Target, a bacterial YcgL domain-containing protein: MSQIYYLIRSRADGRYLVAHPQIATEATKKDGYLLMFREDFDALSYLNTHGADVAEQFAVESVAGSQVKSLLQRWGFVGVGIVQDPLLPKVDFLTHF

Starting antibody Fv: VH: QVQLVQSGAEVKKPGSSVKVSCKASGGDYLYTGISWVRQAPGQGLEYLGYISLIRGTANYNEKFKGRVTITADKSTSTAYMELSSLRSEDTAVYYCARNKTGDSRNPRPRNVWGQGTMVTVSS VL: DVVMTQSPLSLPVTLGQPASISCRSSQSLLDVFEKTRLNWFQQRPGQSPRRLIYKLSKRESGVPDRFSGSGSGTDFTLKISRVEAEDVGVYYCMQDVQLPFTFGQGTKLEIK

Structure prediction before any mutation:
């Protein structure tokens, strides 16, 4: 059965919040990892911790785990960036989901 | 008003351990992270690690992996840093620092430091 | 680790004159919200550090407006428009974009 995950999406342009691992100077925005949370309160906590001044511009959206791969393909994301602890700026990058 | 009060100075022998406390008062403790930073005499600042009080998880600078343990006691609003296998190079002032992260009511972050705890390691 | 490099390491300044401290990071400090996570701390003699500037240019509450932060890419600057006697101390840049958080070496500001 597919587990539900949570994403952060801009209300203004509908783009998903992405993270980039440590990258050399020519890194492009197309090499982004879809930021992903196991719980909706983790996504909200992340917004309030790191993006408080812009939090109102974003919304938390749910996605079925079975749909994540197709979402990565449609948007051209490299993979997922999992946030285990929303109070830390640590992201676990995965190219397979 | 947010304050961080640390335990008093300590003199330790090489090979022993030290545990420094950092008690938080005032403000919303639940949305607080506590960082630990040290400063050797005449030197700069060095990050040791962090504890997330809402998650109860700690993260460490790999330089100190295996020697540093950071914990918290929610009932007393106190964070602890323990450094084991002490060496003379660990002589430093140890600081705790708190970032109050934003919440829905108070999005403005704040940075507060404890007064520092001098740890002297001498034979 | 992100390496933070400050210059100068020693900065003698005439009272009332401007001062400028540079900091360079070994990599980008942009977070997922495209904010530059560069901070400036002041440590007066015998005191704990205190934050002056966060997120590149945002002044902490109670910090005089003669302190300003700026920068782009990996090059950052703290400016003091008119140095006062109470500004004596060591200044550190610091990144909090990724763990471990790292500081520059410090710049000791002294009055000539």
């Amino acid at each position: 059965m597919s587990q539900i995950y949570y994403l952060i999406r801009s209300r203004a342009d509908g783009r998903y919040l992405v993270a980039h691992p440590q990258i050399a100077t020519e890194a492009t925005k197309k090499d982004g990892y879809l930021l992903m949370f196991r719980e909706d309160f983790d996504a909200l906590s992340y917004l309030n911790t790191h993006g408080a001044d812009v939090a109102e511009q974003f919304a938390v959206e749910s996605v079925a785990g079975s749909q994540v791969k197709s979402l990565l393909q449609r948007w051209g994301f490299v993979g997922v960036g999992i946030v285990q602890d929303p109070l830390l700026p640590k992201v676990d990058f995965l190219t397979h989901f | 008003q947010v304050q961080l009060v640390q335990s008093g100075a300590e003199v330790k022998k090489p090979g022993s351990s030290v545990k420094v406390s950092c008690k938080a008062s005032g403000g919303d403790y639940l949305y607080t992270g506590i960082s630990w930073v040290r400063q050797a005499p005449g030197q700069g600042l060095e990050y040791l690690g962090y504890i997330s009080l809402i998650r109860g998880t700690a993260n460490y600078n790999e330089k100190f992996k295996g020697r540093v343990t950071i914990t918290a006691d929610k009932s007393t609003s106190t964070a602890y840093m323990e450094l084991s296998s002490l060496r003379s190079e660990d002589t430093a002032v140890y600081y705790c620092a708190r970032n109050k992260t934003g919440d829905s009511r108070n999005p403005r972050p704040r940075n507060v430091w404890g007064q520092g705890t001098m740890v002297t390691v001498s034979s | 680790d992100v390496v933070m490099t400050q210059s100068p390491l020693s900065l003698p300044v005439t009272l009332g004159q401007p001062a400028s401290i540079s900091c360079r990071s070994s990599q980008s400090l942009l977070d997922v919200f495209e904010k530059t996570r560069l901070n400036w701390f002041q440590q007066r003699p015998g005191q704990s550090p205190r934050r002056l500037i966060y997120k590149l240019s945002k002044r902490e509450s109670g910090v005089p407006d003669r302190f300003s932060g700026s920068g782009s890419g990996t090059d950052f600057t703290l400016k003091i428009s008119r140095v006062e006697a109470e500004d004596v101390g060591v200044y550190y840049c610091m990144q909090d974009v990724q763990l471990p958080f790292t500081f520059g070496q410090g710049t000791k500001l002294e009055i000539k």

Binder residues carry the prefix H: (heavy chain) or L: (light chain), target residues carry none, and numbering is sequential along each chain. All structures and binding outcomes were computed, and none was tested experimentally.

The site had two main parts. CDR-L1 lay against a largely hydrophobic patch formed by L17, Y46, L47, H50, G51, V54 and F58. CDR-H2 and CDR-L3 met the target loop around D85, L87, L88 and P89, with the helical residue D42 nearby.

The first design was H:Y50S+H:P107W. H:Y50 in CDR-H2 had rested on L88, while H:P107 in CDR-H3 had no stable contact. Predicted binding was essentially unchanged, and the starting Fv remained the parent sequence. The tryptophan reached A52, but the serine only grazed L88 and H:T101 left T49, so gains and losses may have cancelled.

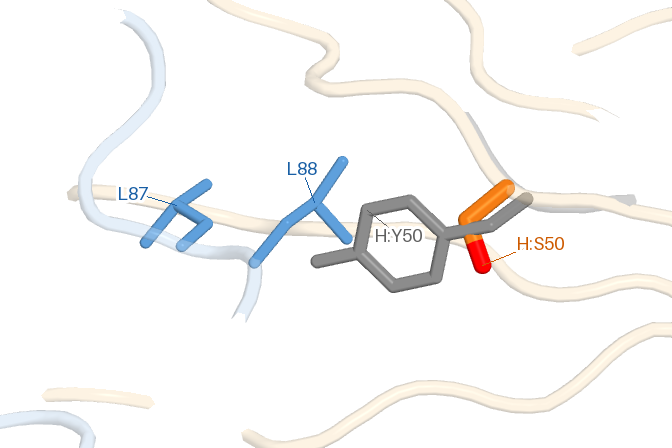
H:Y50S beside L87 and L88, with the old side chain gray, the new one orange and target residues blue. Throughout, dashed lines are the polar contacts of just the one model drawn; the text counts only contacts that most of the models share.

H:R55L+L:V97Y replaced a CDR-H2 arginine that formed a salt bridge with D42 and touched D85, and a CDR-L3 valine that grazed P89. Predicted binding was much weaker. No reliable complex was obtained, leaving no contacts to explain the result.

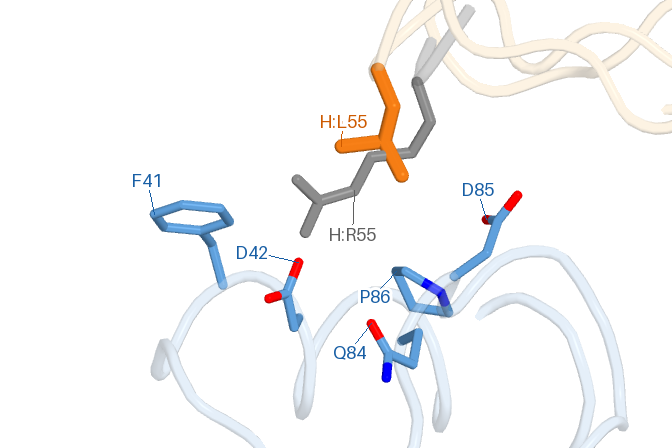
H:R55L with D42, D85 and neighboring target residues.

H:Y50V+H:R55Y changed the tyrosine on L88 together with the arginine paired with D42. Predicted binding became much stronger, and this design became the parent sequence. H:V50 still touched L88, while H:Y55 hydrogen-bonded to D42 and lay along D85, P86 and L87. H:S52 gained a hydrogen bond to D85, although H:I54 left L87 and L:L99 left L88. Together, the mutations may have seated CDR-H2 better against the target loop.

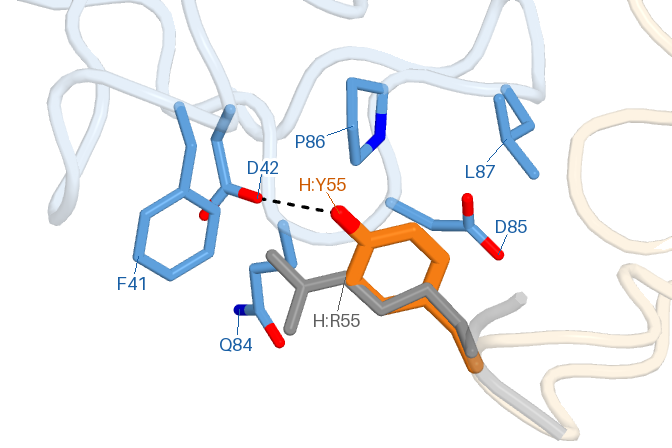
H:R55Y near D42, D85, P86 and L87.

In H:Y31F+H:S52T, the original CDR-H1 tyrosine had only skimmed L87, whereas the serine had touched L87 and hydrogen-bonded to D85. Predicted binding was stronger, and both mutations were carried forward. H:T52 preserved the serine's interactions and added packing against D85 and L88, and L:L99 regained L88. Because H:F31 stayed peripheral, the threonine's extra methyl group was the likelier cause, though it was not tested alone.

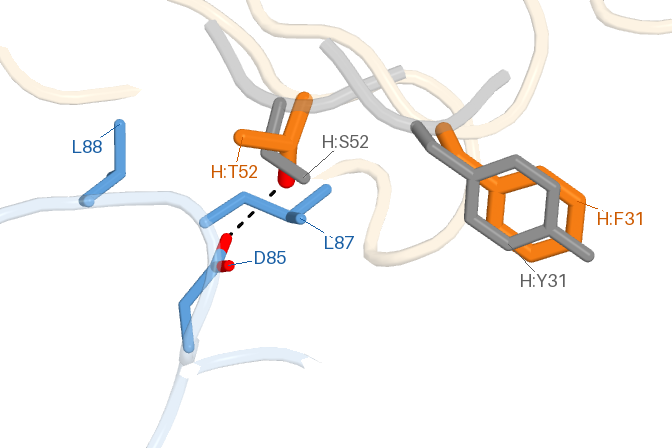
H:S52T and H:Y31F with D85, L87 and L88.

H:I54T+L:R37K altered CDR-H2 and CDR-L1 residues in marginal contact with L87 and H50, respectively. Predicted binding stayed about level, and the parent sequence was retained. Both new residues remained marginal. L:K35 replaced L:K58 in a salt bridge to D53, and contacts elsewhere with T49 and H50 were lost, apparently at little net cost.

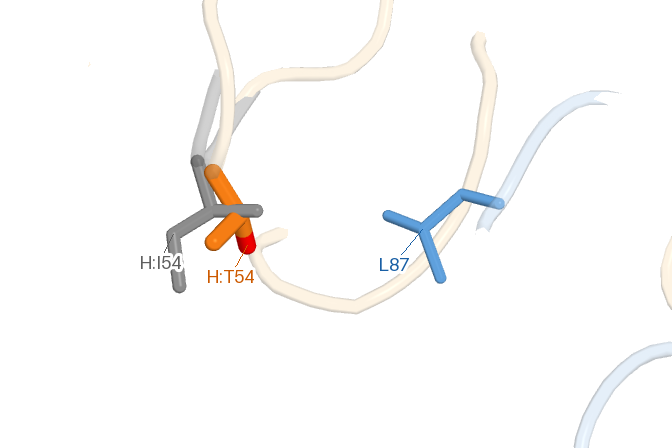
H:I54T next to L87.

H:Y55N+L:L99M exchanged the tyrosine spanning D42 and D85 to L87, and a CDR-L3 leucine lying on L88 and P89. The pair weakened predicted binding and was dropped. The asparagine hydrogen-bonded to D85 but no longer reached D42, P86 or L87, and the methionine kept only P89. Reduced coverage at either position could have been responsible.

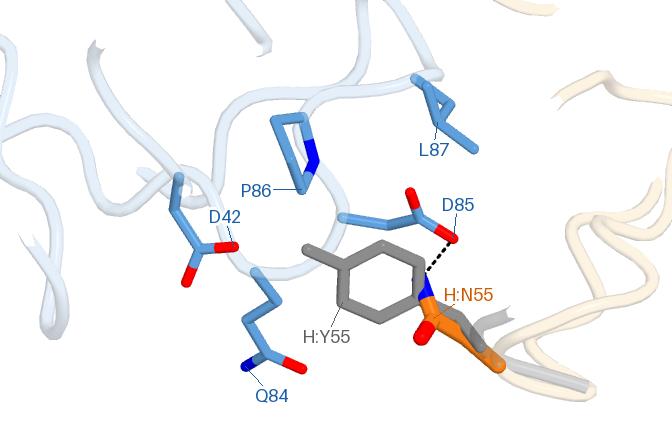
H:Y55N near D42 and residues Q84 to L87.

L:D31N changed a CDR-L1 aspartate that made only glancing contact with H50. Stronger predicted binding followed, and the mutation entered the parent sequence. The asparagine hydrogen-bonded to the H50 backbone, plausibly because its amide can donate a hydrogen bond where a carboxylate cannot. L:V32 also gained contact with L35, while L:K55 lost its bond to H50 and L:K58 its salt bridge to D53.

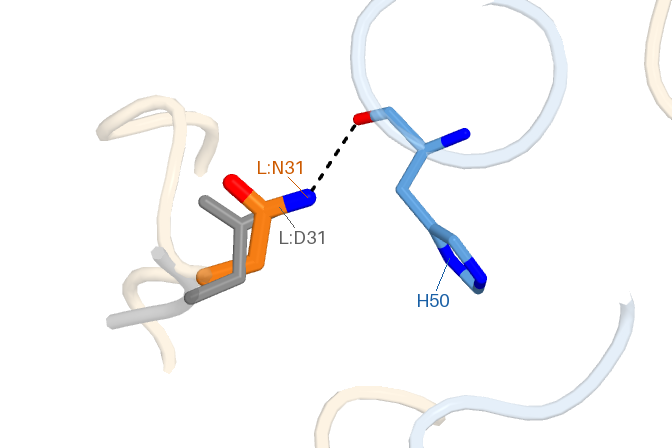
L:D31N beside target H50.

H:Y55R restored the starting arginine in place of the tyrosine that contacted D42, D85, P86 and L87. Predicted binding was comparable, so the tyrosine stayed. The arginine formed a salt bridge with D42 and a hydrogen bond to the Q84 backbone, perhaps offsetting reduced packing and the lost bond between H:T57 and D85. This suggested that H:Y50V had mattered in the earlier gain, although the background had since changed.

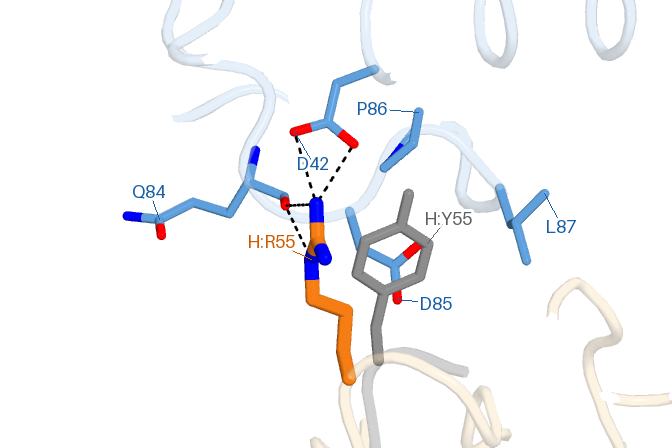
H:Y55R with D42 and residues Q84 to L87.

L:F33Y added a hydroxyl to the CDR-L1 ring nestled among L17, Y46, L47, H50, G51, V54 and F58. Predicted binding weakened sharply. The tyrosine touched the same residues, so the contacts alone did not explain the loss. Burying a polar group in hydrophobic surroundings was a plausible cost.

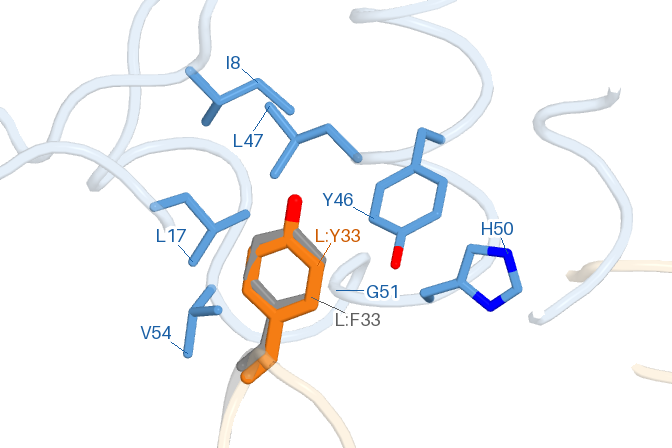
L:F33Y among I8, L17, Y46, L47, H50, G51 and V54.

H:N59Y replaced a CDR-H2 asparagine resting against K90. It made little difference to predicted binding and was not adopted. The tyrosine found no lasting contact, but H:T57 settled against D85 and L88 and L:K58 paired with D53, possibly compensating.

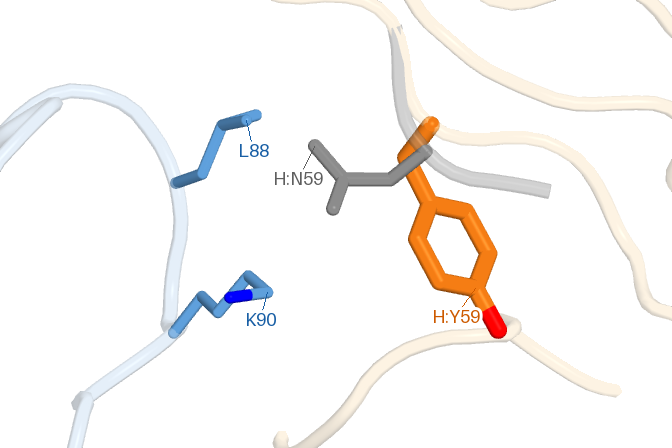
H:N59Y near L88 and K90.

L:F33T put a small polar residue in place of the phenylalanine in the hydrophobic patch. The result was much weaker predicted binding. The threonine kept L17, G51 and V54 and hydrogen-bonded to the H50 backbone, which apparently could not make up for losing Y46, L47 and F58.

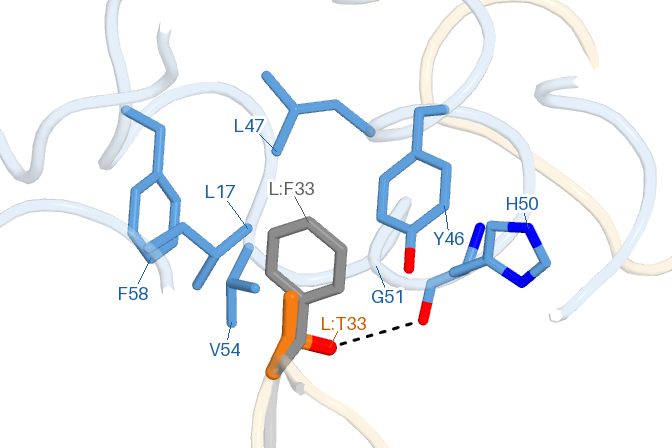
L:F33T in the patch containing L17, Y46, L47, H50 and F58.

H:T52Y+L:F101W enlarged the threonine that engaged D85, L87 and L88 and the CDR-L3 phenylalanine on P89. Predicted binding was far weaker than for the parent sequence. The tryptophan added contact with L88, but both H:Y52 and H:T57 lacked hydrogen bonds to D85. A bulky ring may have disrupted this polar cluster, although neither mutation was isolated.

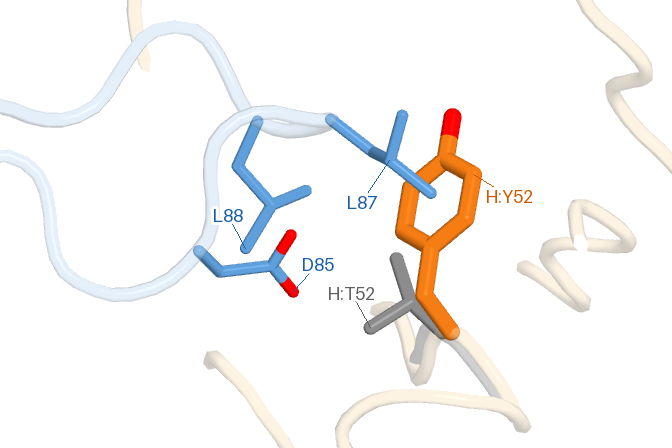
H:T52Y with D85, L87 and L88.

H:N59Q lengthened the amide side chain touching K90. Predicted binding held steady, and the parent sequence was kept. The glutamine still met K90 and H:T57 added packing against D85, consistent with a tolerant position.

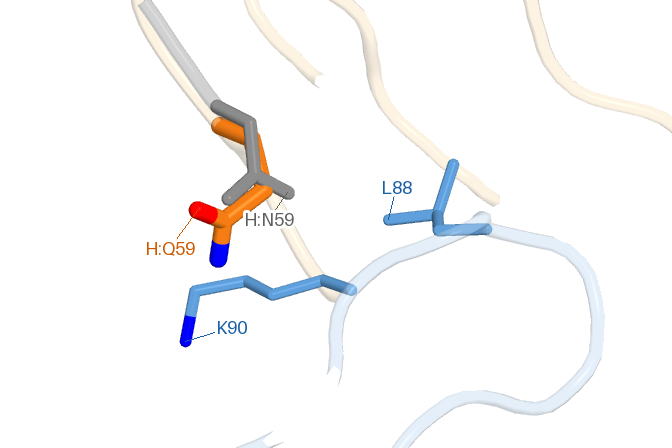
H:N59Q beside L88 and K90.

H:T52E+L:V97F changed the threonine bonded to D85 and the valine at the edge of P89. Predicted binding weakened greatly, and the complex could not be modelled with confidence. Repulsion between the glutamate and D85, or crowding by the new ring, remained conjectures.

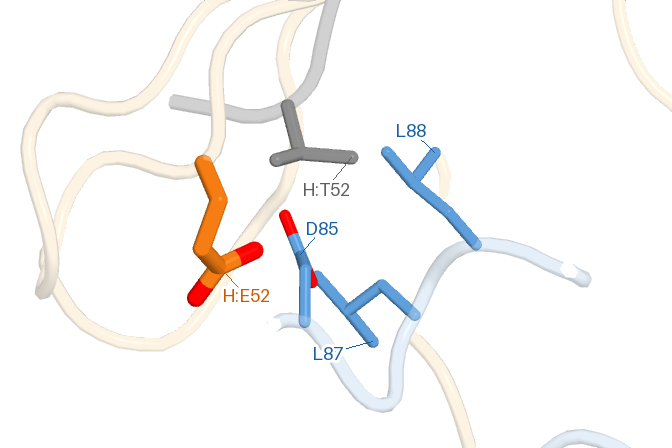
H:T52E with D85, L87 and L88.

H:T57A+L:F33L removed a CDR-H2 hydroxyl bonded to D85 and replaced the ring in the hydrophobic patch. This design was predicted to bind much more weakly. The alanine made no stable contact, and the leucine lost Y46, G51 and V54. Either loss could have outweighed the new polar contacts from L:K35 to D53 and from L:R37 to H50.

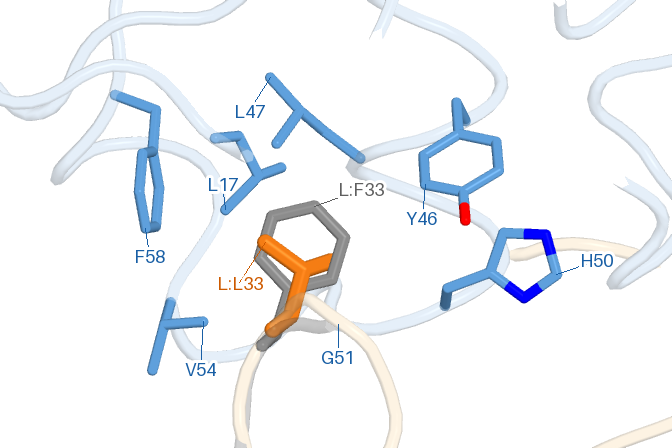
L:F33L among L17, Y46, L47, H50, G51, V54 and F58.

H:T52N+H:N59E altered the threonine contacting D85, L87 and L88 and the asparagine against K90. Predicted binding was much weaker, even though H:N52 still bonded to D85 and H:E59 touched L88 and formed a salt bridge with K90. H:N52 lost L88 and H:Y55 lost L87, suggesting poorer packing, but a cost from the glutamate could not be excluded.

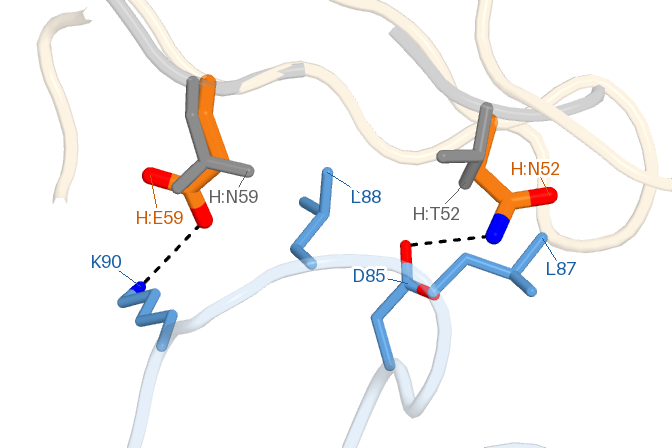
H:T52N and H:N59E with D85, L87, L88 and K90.

The best design overall carried H:Y31F+H:Y50V+H:S52T+H:R55Y+L:D31N. Its interface was modelled confidently, and its predicted binding was much stronger than that of the starting Fv.

Final sequence: VH: QVQLVQSGAEVKKPGSSVKVSCKASGGDYLFTGISWVRQAPGQGLEYLGVITLIYGTANYNEKFKGRVTITADKSTSTAYMELSSLRSEDTAVYYCARNKTGDSRNPRPRNVWGQGTMVTVSS VL: DVVMTQSPLSLPVTLGQPASISCRSSQSLLNVFEKTRLNWFQQRPGQSPRRLIYKLSKRESGVPDRFSGSGSGTDFTLKISRVEAEDVGVYYCMQDVQLPFTFGQGTKLEIK

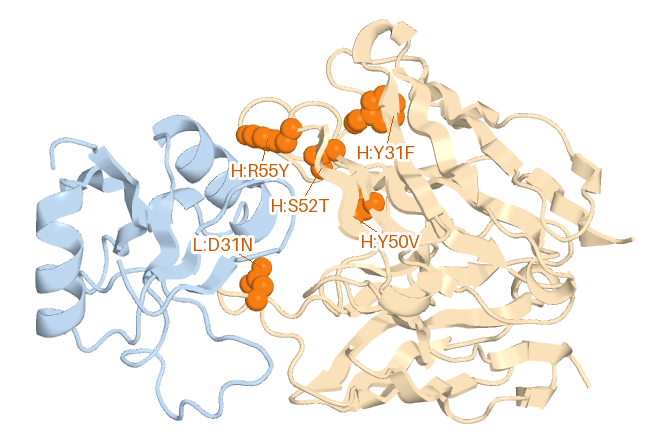
The final complex, with the target pale blue, the binder pale orange and side chains differing from the start as orange spheres.

At the hydrophobic patch, the predictions favored phenylalanine at L:33, flanked by L:V32 and by an asparagine at L:31 bonded to the H50 backbone. At the target loop, they favored designs with a compact threonine at H:52, which joined H:T57 in bonding to D85, and nonpolar cover of L88 and P89 by H:V50, L:L99 and L:F101. H:55 accepted tyrosine or arginine, both long enough to make a polar contact with D42, and H:59 tolerated asparagine, glutamine or tyrosine.

The clearest changes to avoid were tyrosine or threonine at L:33. On the less direct evidence of paired mutations, the predictions also disfavored larger or acidic residues at H:52, leucine or asparagine at H:55, aromatic residues at L:97, and leucine at L:33 combined with loss of the H:T57 hydroxyl.